# Designing a nanobody against a DUF1488 family protein

The target is a DUF1488 family protein from Hyphomicrobiales, possibly a single domain of it.

Target sequence: MATNPPSDETAAPRFVDCWVSREWRFTLGLDRRTGGRFLSTPVSGAMSAAEFEAYFAISAEEYDRFRADPAAAGPLLELCRLGRADDRRIPENVT

Starting nanobody, numbered sequentially along its chain: QVQLAESGGGLVQPGGSLRLSCSASGGISKLYAMGWYRQAPGKQRELVASILLSSSGITNYADSVKGRFTISRDNVEKRVYLEMNNLKPEDTAVYYCNALSDTAEYWGQGTQVTVSS

Predicted starting complex, target first:
Amino acid sequence: MATNPPSDETAAPRFVDCWVSREWRFTLGLDRRTGGRFLSTPVSGAMSAAEFEAYFAISAEEYDRFRADPAAAGPLLELCRLGRADDRRIPENVT
Amino acid sequence: QVQLAESGGGLVQPGGSLRLSCSASGGISKLYAMGWYRQAPGKQRELVASILLSSSGITNYADSVKGRFTISRDNVEKRVYLEMNNLKPEDTAVYYCNALSDTAEYWGQGTQVTVSS
């Protein structure tokens, strides 16, 4: 209903995909909960053979740079995939 | 259980400044982010600013406040600040502190900011 857009926005996904790099295997988007930008990419857990999509906070400047030049995300992607980007990891259990 | 306490609200003239503070207390696991929302009468609650509490320290702002408001944090204490400069009547609202952990979201009770001659 018009007076409660947060209900409609609450039904919408928290992470909104905006752009995908197939070559570098990452997605850029918006985290609606904080207003921040994210980079997501498949990663492996310590106890899992299968990959899962994990989300990492990036700045607006990083978002624009990676959007314009996906190769620039390479160093961050390496950290993400090595489990060495926990300072950016976005918790996913909060809806 | 985390409790958030806001302070620093009040009445101020257009062009003036205020500094809001928010502290977190209770049995707190690591908080991921803190920030400020505001709600004016008859309007939807909107994000004003957020800051990540990790070493990245990434901040985000609503377009309407960019260049006028600054969010910051105290690295030692569980506290964030919102410095509001060049305040305008349209900034009048109840301002709510918000915090996110790995598992939950927390809200303060709100503090009134009124910008009026």

All structures and rankings here come from computer prediction, and none reflects measured binding.

## CDR1 and CDR3

What does A33W+E105D do to the starting nanobody? The pair ranks worse. Binder A33 grazed target T34, and the much larger tryptophan finds no steady partner. The shorter D105 keeps the salt bridge to target R33 but packs on V94 instead, while binder Y32 loses target I90. Either replacement could be responsible.

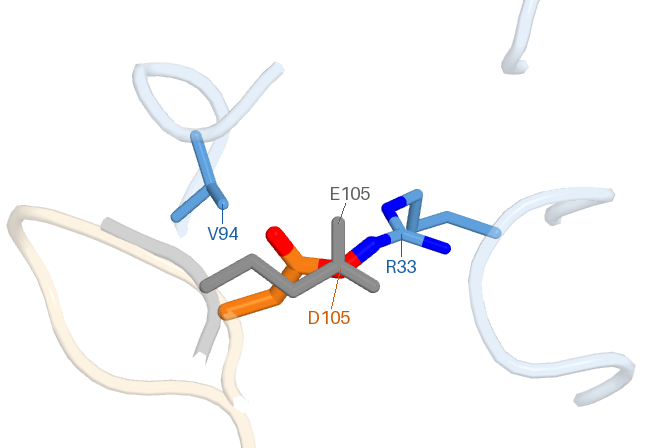
E105D beside target R33 and V94, with the old side chain gray, the new one orange and target residues blue. In every panel, a dashed line is a polar contact in that particular model; the text counts only contacts that most of the models share.

How does Y32Q+D102T fare? It ranks far worse, with no reliable docking predicted. Binder Y32 lay against target I90 and P91, while D102 only brushed P91, N93 and V94. Losing the aromatic ring is a plausible cause, though this step cannot separate the two replacements.

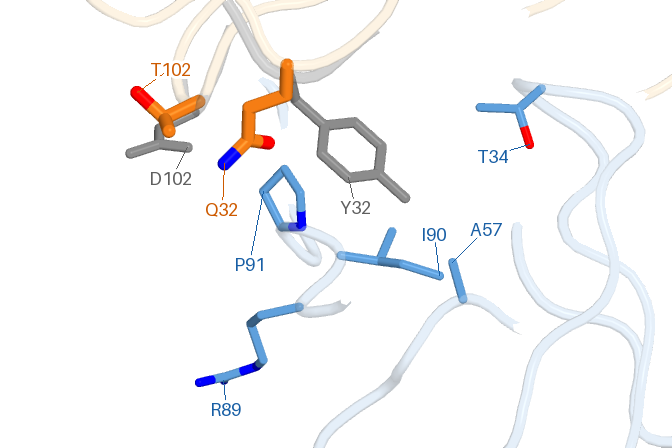
Y32Q+D102T with target T34, A57, R89, I90 and P91.

What about Y32H alone? This too ranks far worse and leaves the placement uncertain. Histidine is smaller and more polar than tyrosine, and in this design it probably covers the nonpolar target I90 and P91 too poorly.

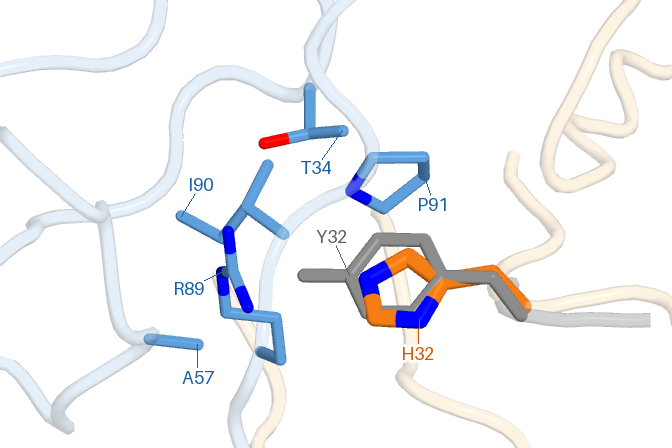
Y32H with target T34, A57, R89, I90 and P91.

And if the replacement is Y32F? The ranking is about level. Phenylalanine keeps target P91 and touches T34 in place of I90, suggesting that the ring matters more here than the hydroxyl. The starting design remains the current lead.

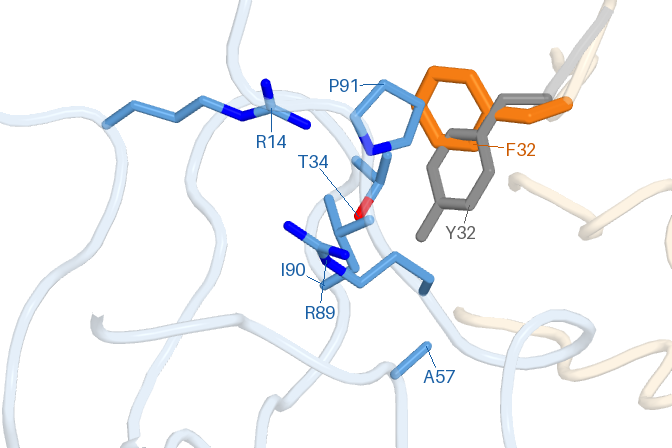
Y32F with target R14, T34, A57, R89, I90 and P91.

## CDR2 and its surroundings

Where does I58H+D102K land? It ranks far worse, without a dependable binding position. Binder I58 rested on target A57, I58 and S59. Histidine may fit that surface badly, or reversing the charge at binder position 102 may be at fault.

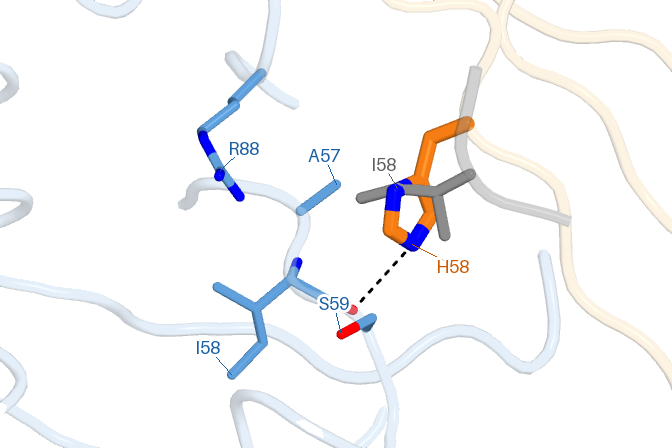
I58H with target A57, I58, S59 and R88.

What follows from S54A? The rank hardly moves. Alanine gives up the serine's hydrogen bond to the backbone of target D87, so that bond appears dispensable. Meanwhile, target R33 gains a hydrogen bond from binder Y37 and loses contact with binder L100.

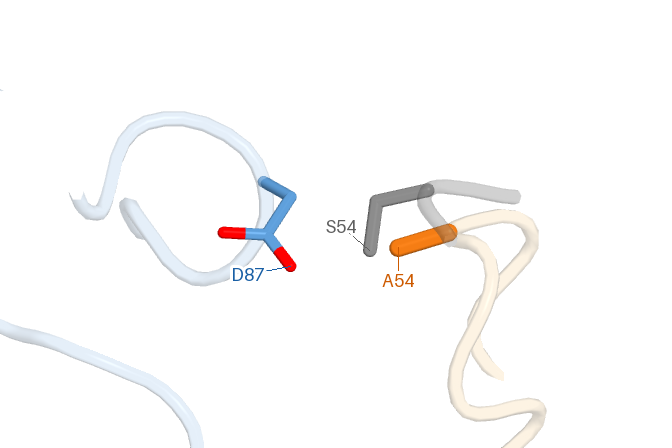
S54A beside target D87.

How does the interface respond to S50R? The design ranks far worse, and no trustworthy complex emerges. Binder S50 sat against target T34 and hydrogen-bonded to its backbone. A long, charged arginine probably cannot fit so close a contact.

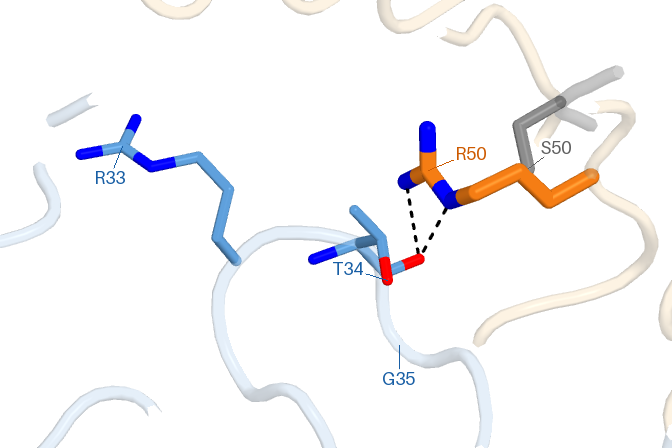
S50R with target R33, T34 and G35.

What effect does S54T have? It ranks much the same. Threonine also carries a hydroxyl and keeps the hydrogen bond to the backbone of target D87, with no evident benefit from its extra methyl group.

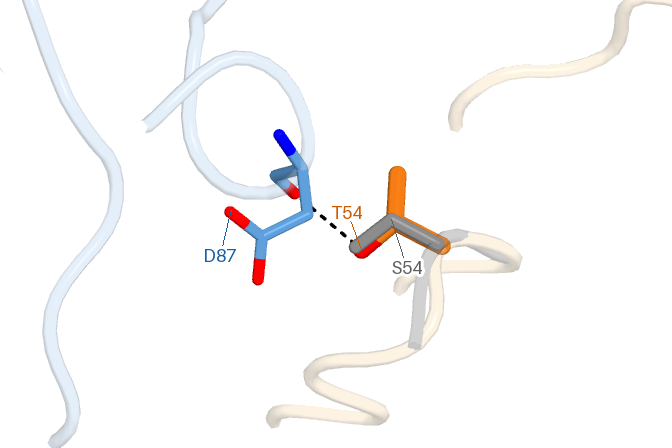
S54T beside target D87.

How does S55T+D102T compare? It roughly ties with the current lead. Binder position 55 loses its hydrogen bond to target D87, while T102 settles against target P91. Binder Y32 trades packing on target I90 for a hydrogen bond to R14, and binder E105 stops packing on target R33. Since T102 is tolerated here, Y32Q becomes the likelier cause of the earlier Y32Q+D102T result.

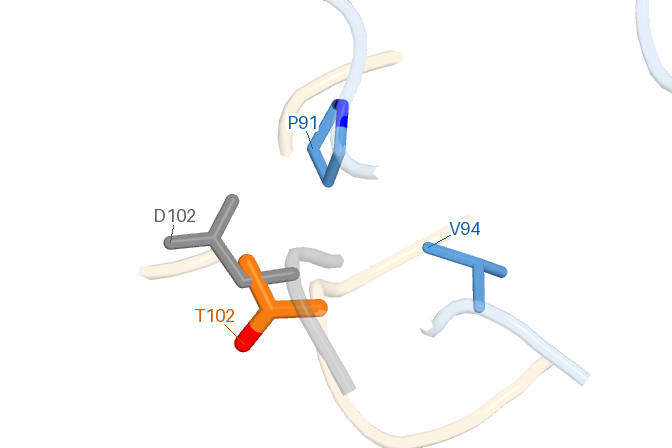
D102T with target P91 and V94.

What happens with S56A? It ranks better and becomes the current lead. The serine only skimmed target D87, and alanine just skims D87 and R88, so the contacts do not explain the gain.

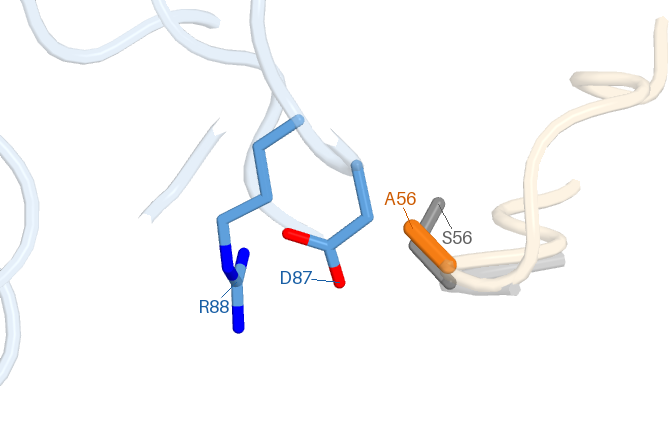
S56A with target D87 and R88.

## The loops around target T34 and P91

With A56 in place, what does Y32H+L52Y do? The pair ranks better and is carried forward. Binder L52 hardly reached target A57, whereas Y52 packs on T34, A57 and I90 and hydrogen-bonds to D31 and T34. Binder H32 keeps target P91, leaves I90 and forms a hydrogen bond with R14.

Nearby, binder A56 gains a backbone-to-backbone hydrogen bond with target D87, binder L47 reaches target G35, and binder I58 leaves target S59. Y32H alone ranked far worse earlier, so the new tyrosine plausibly makes histidine workable by taking over contact with target I90.

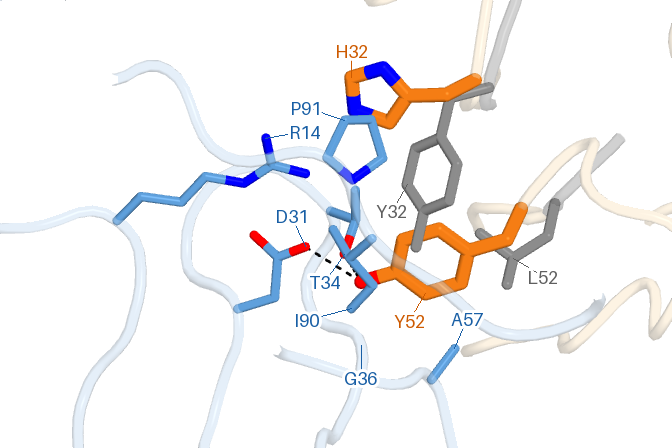
Y32H+L52Y with target R14, D31, T34, G36, A57, I90 and P91.

How does Y52F+S55N turn out? It ranks far worse. Phenylalanine packs on target A57, R88 and I90 but lacks the hydroxyl that can bond to D31 and T34. N55, like the serine, scarcely meets target D87. The nanobody shifts, gaining a backbone bond from its T103 to target T95 but losing those hydrogen bonds that its H32 and A56 made. The missing hydroxyl is the likely cause, although S55N is not tested separately.

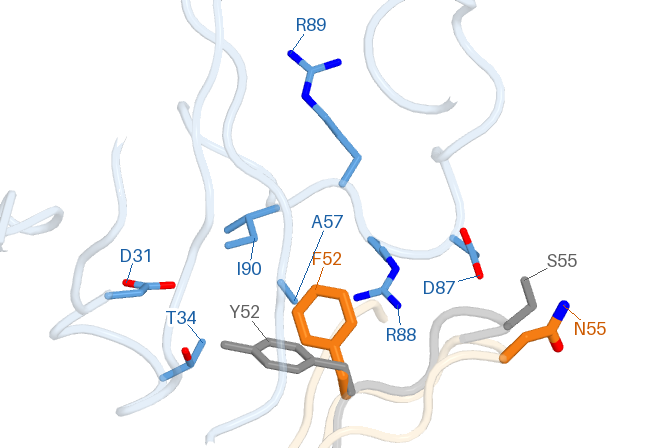
Y52F+S55N with target D31, T34, A57, D87, R88, R89 and I90.

What comes of D102N? The design ranks better, and N102 joins the current lead. Aspartate only grazed target N93, while asparagine packs on P91, and binder H32 now also packs on target R14. A neutral side chain may sit more comfortably against proline, though neutral T102, alongside S55T, brought no gain earlier.

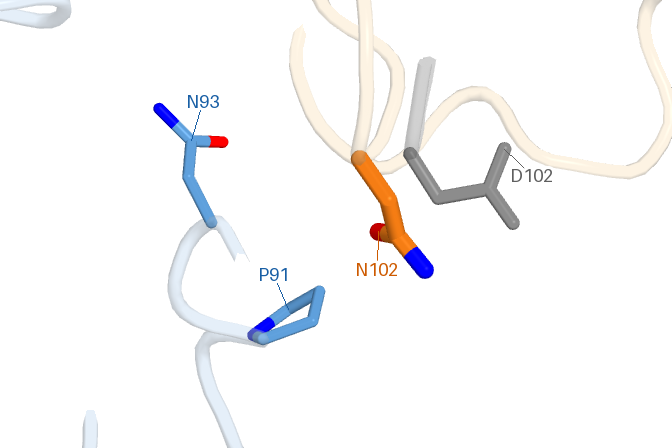
D102N with target P91 and N93.

## CDR2 along target A57 and D87

What is the result of A56Q? It ranks worse. Glutamine keeps the backbone bond to target D87, adds another hydrogen bond to it and packs on R88. However, binder L47 loses target T34 and G35. The longer side chain may nudge the nanobody away from that patch, so added local contacts need not help overall.

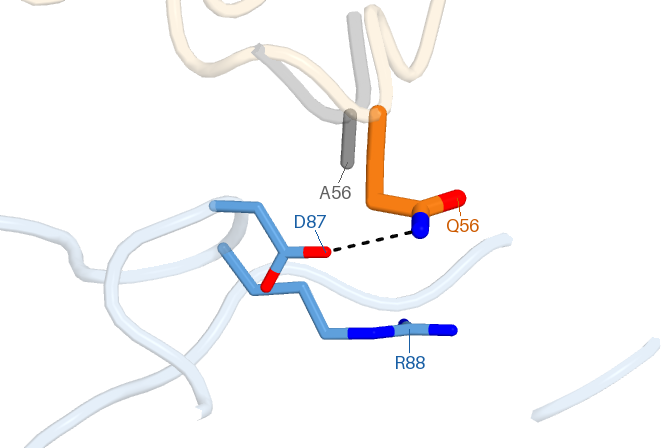
A56Q with target D87 and R88.

Where does Y52L leave the design? Restoring leucine ranks far worse. It only grazes target A57 and D87, forfeiting the tyrosine's packing and hydrogen bonds. The nanobody shifts again, with its H32 leaving target R14 and its S50 no longer packing on target T34. This single replacement shows how heavily the current lead depends on Y52 in the predictions.

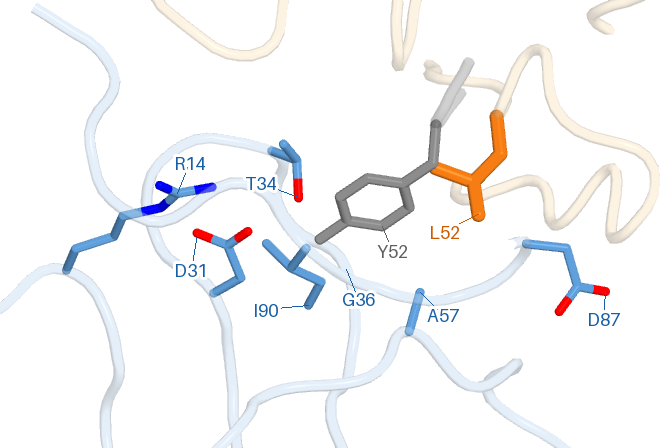
Y52L with target R14, D31, T34, G36, A57, D87 and I90.

How does I58M perform? It ranks worse than the current lead. Methionine keeps target A57 and I58 and reaches S59 as well, but binder L47 loses target G35. The branched, less flexible isoleucine may seat this edge of the interface better.

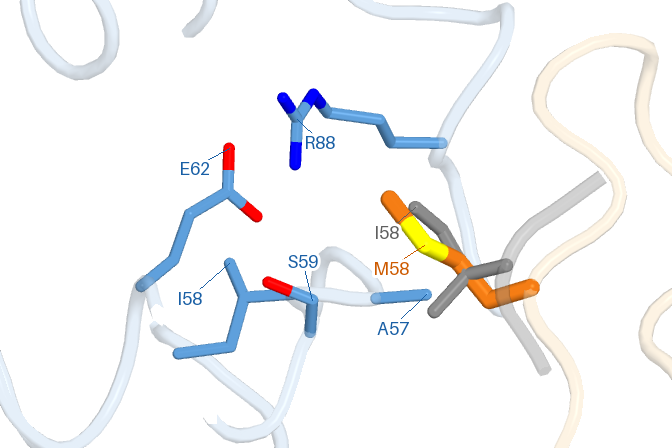
I58M with target A57, I58, S59, E62 and R88.

What does Y52T+I58A bring? The pair ranks far worse, with no convincing placement on the target. Threonine has a hydroxyl but probably lacks the reach to link target D31, T34 and I90, and alanine offers little surface to target A57 and I58. Their separate contributions are unknown.

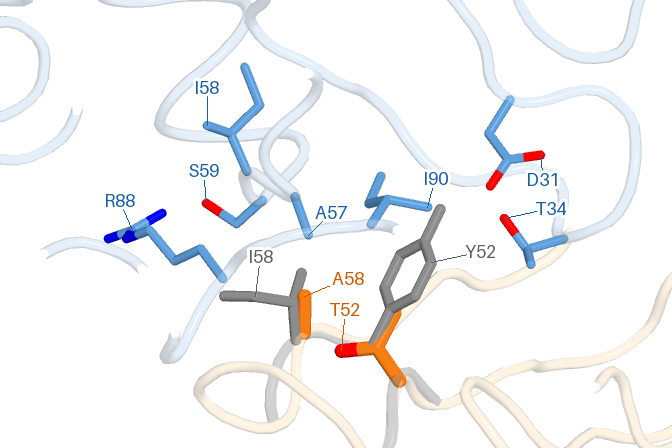
Y52T+I58A laid onto the current lead's pose, with target D31, T34, A57, I58, S59, R88 and I90.

## What the target asks of a binder

The best design carries Y32H+L52Y+S56A+D102N. It ranks far better than the start, and its interface is predicted with confidence.

Its sequence: QVQLAESGGGLVQPGGSLRLSCSASGGISKLHAMGWYRQAPGKQRELVASIYLSSAGITNYADSVKGRFTISRDNVEKRVYLEMNNLKPEDTAVYYCNALSNTAEYWGQGTQVTVSS

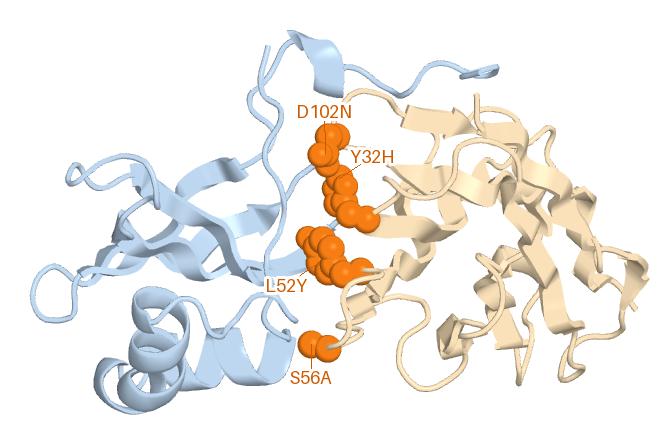
The whole final complex, with the target pale blue, the binder pale orange and side chains that differ from the start as orange spheres.

Above all, the predictions favor tyrosine at binder position 52, where it combines packing on target T34, A57 and I90 with hydrogen bonds to D31 and T34. At binder position 32 they favor a ring against target P91: tyrosine or phenylalanine in the starting design, or histidine bonded to target R14 when Y52 is present.

Around this core, they favor a small serine at binder position 50 against target T34, alanine at 56 beside target D87, isoleucine at 58 against target A57 and I58, and asparagine at 102 against target P91. Binder positions 54 and 55 tolerate the small side chains tried in the starting design. Framework residues Y37, L47 and N60, never varied, line target R33 through G36.

The predictions argue against replacing binder Y52, using H32 without it, putting arginine at 50, or lengthening the side chains at 56 and 58 to glutamine and methionine, even where doing so adds contacts.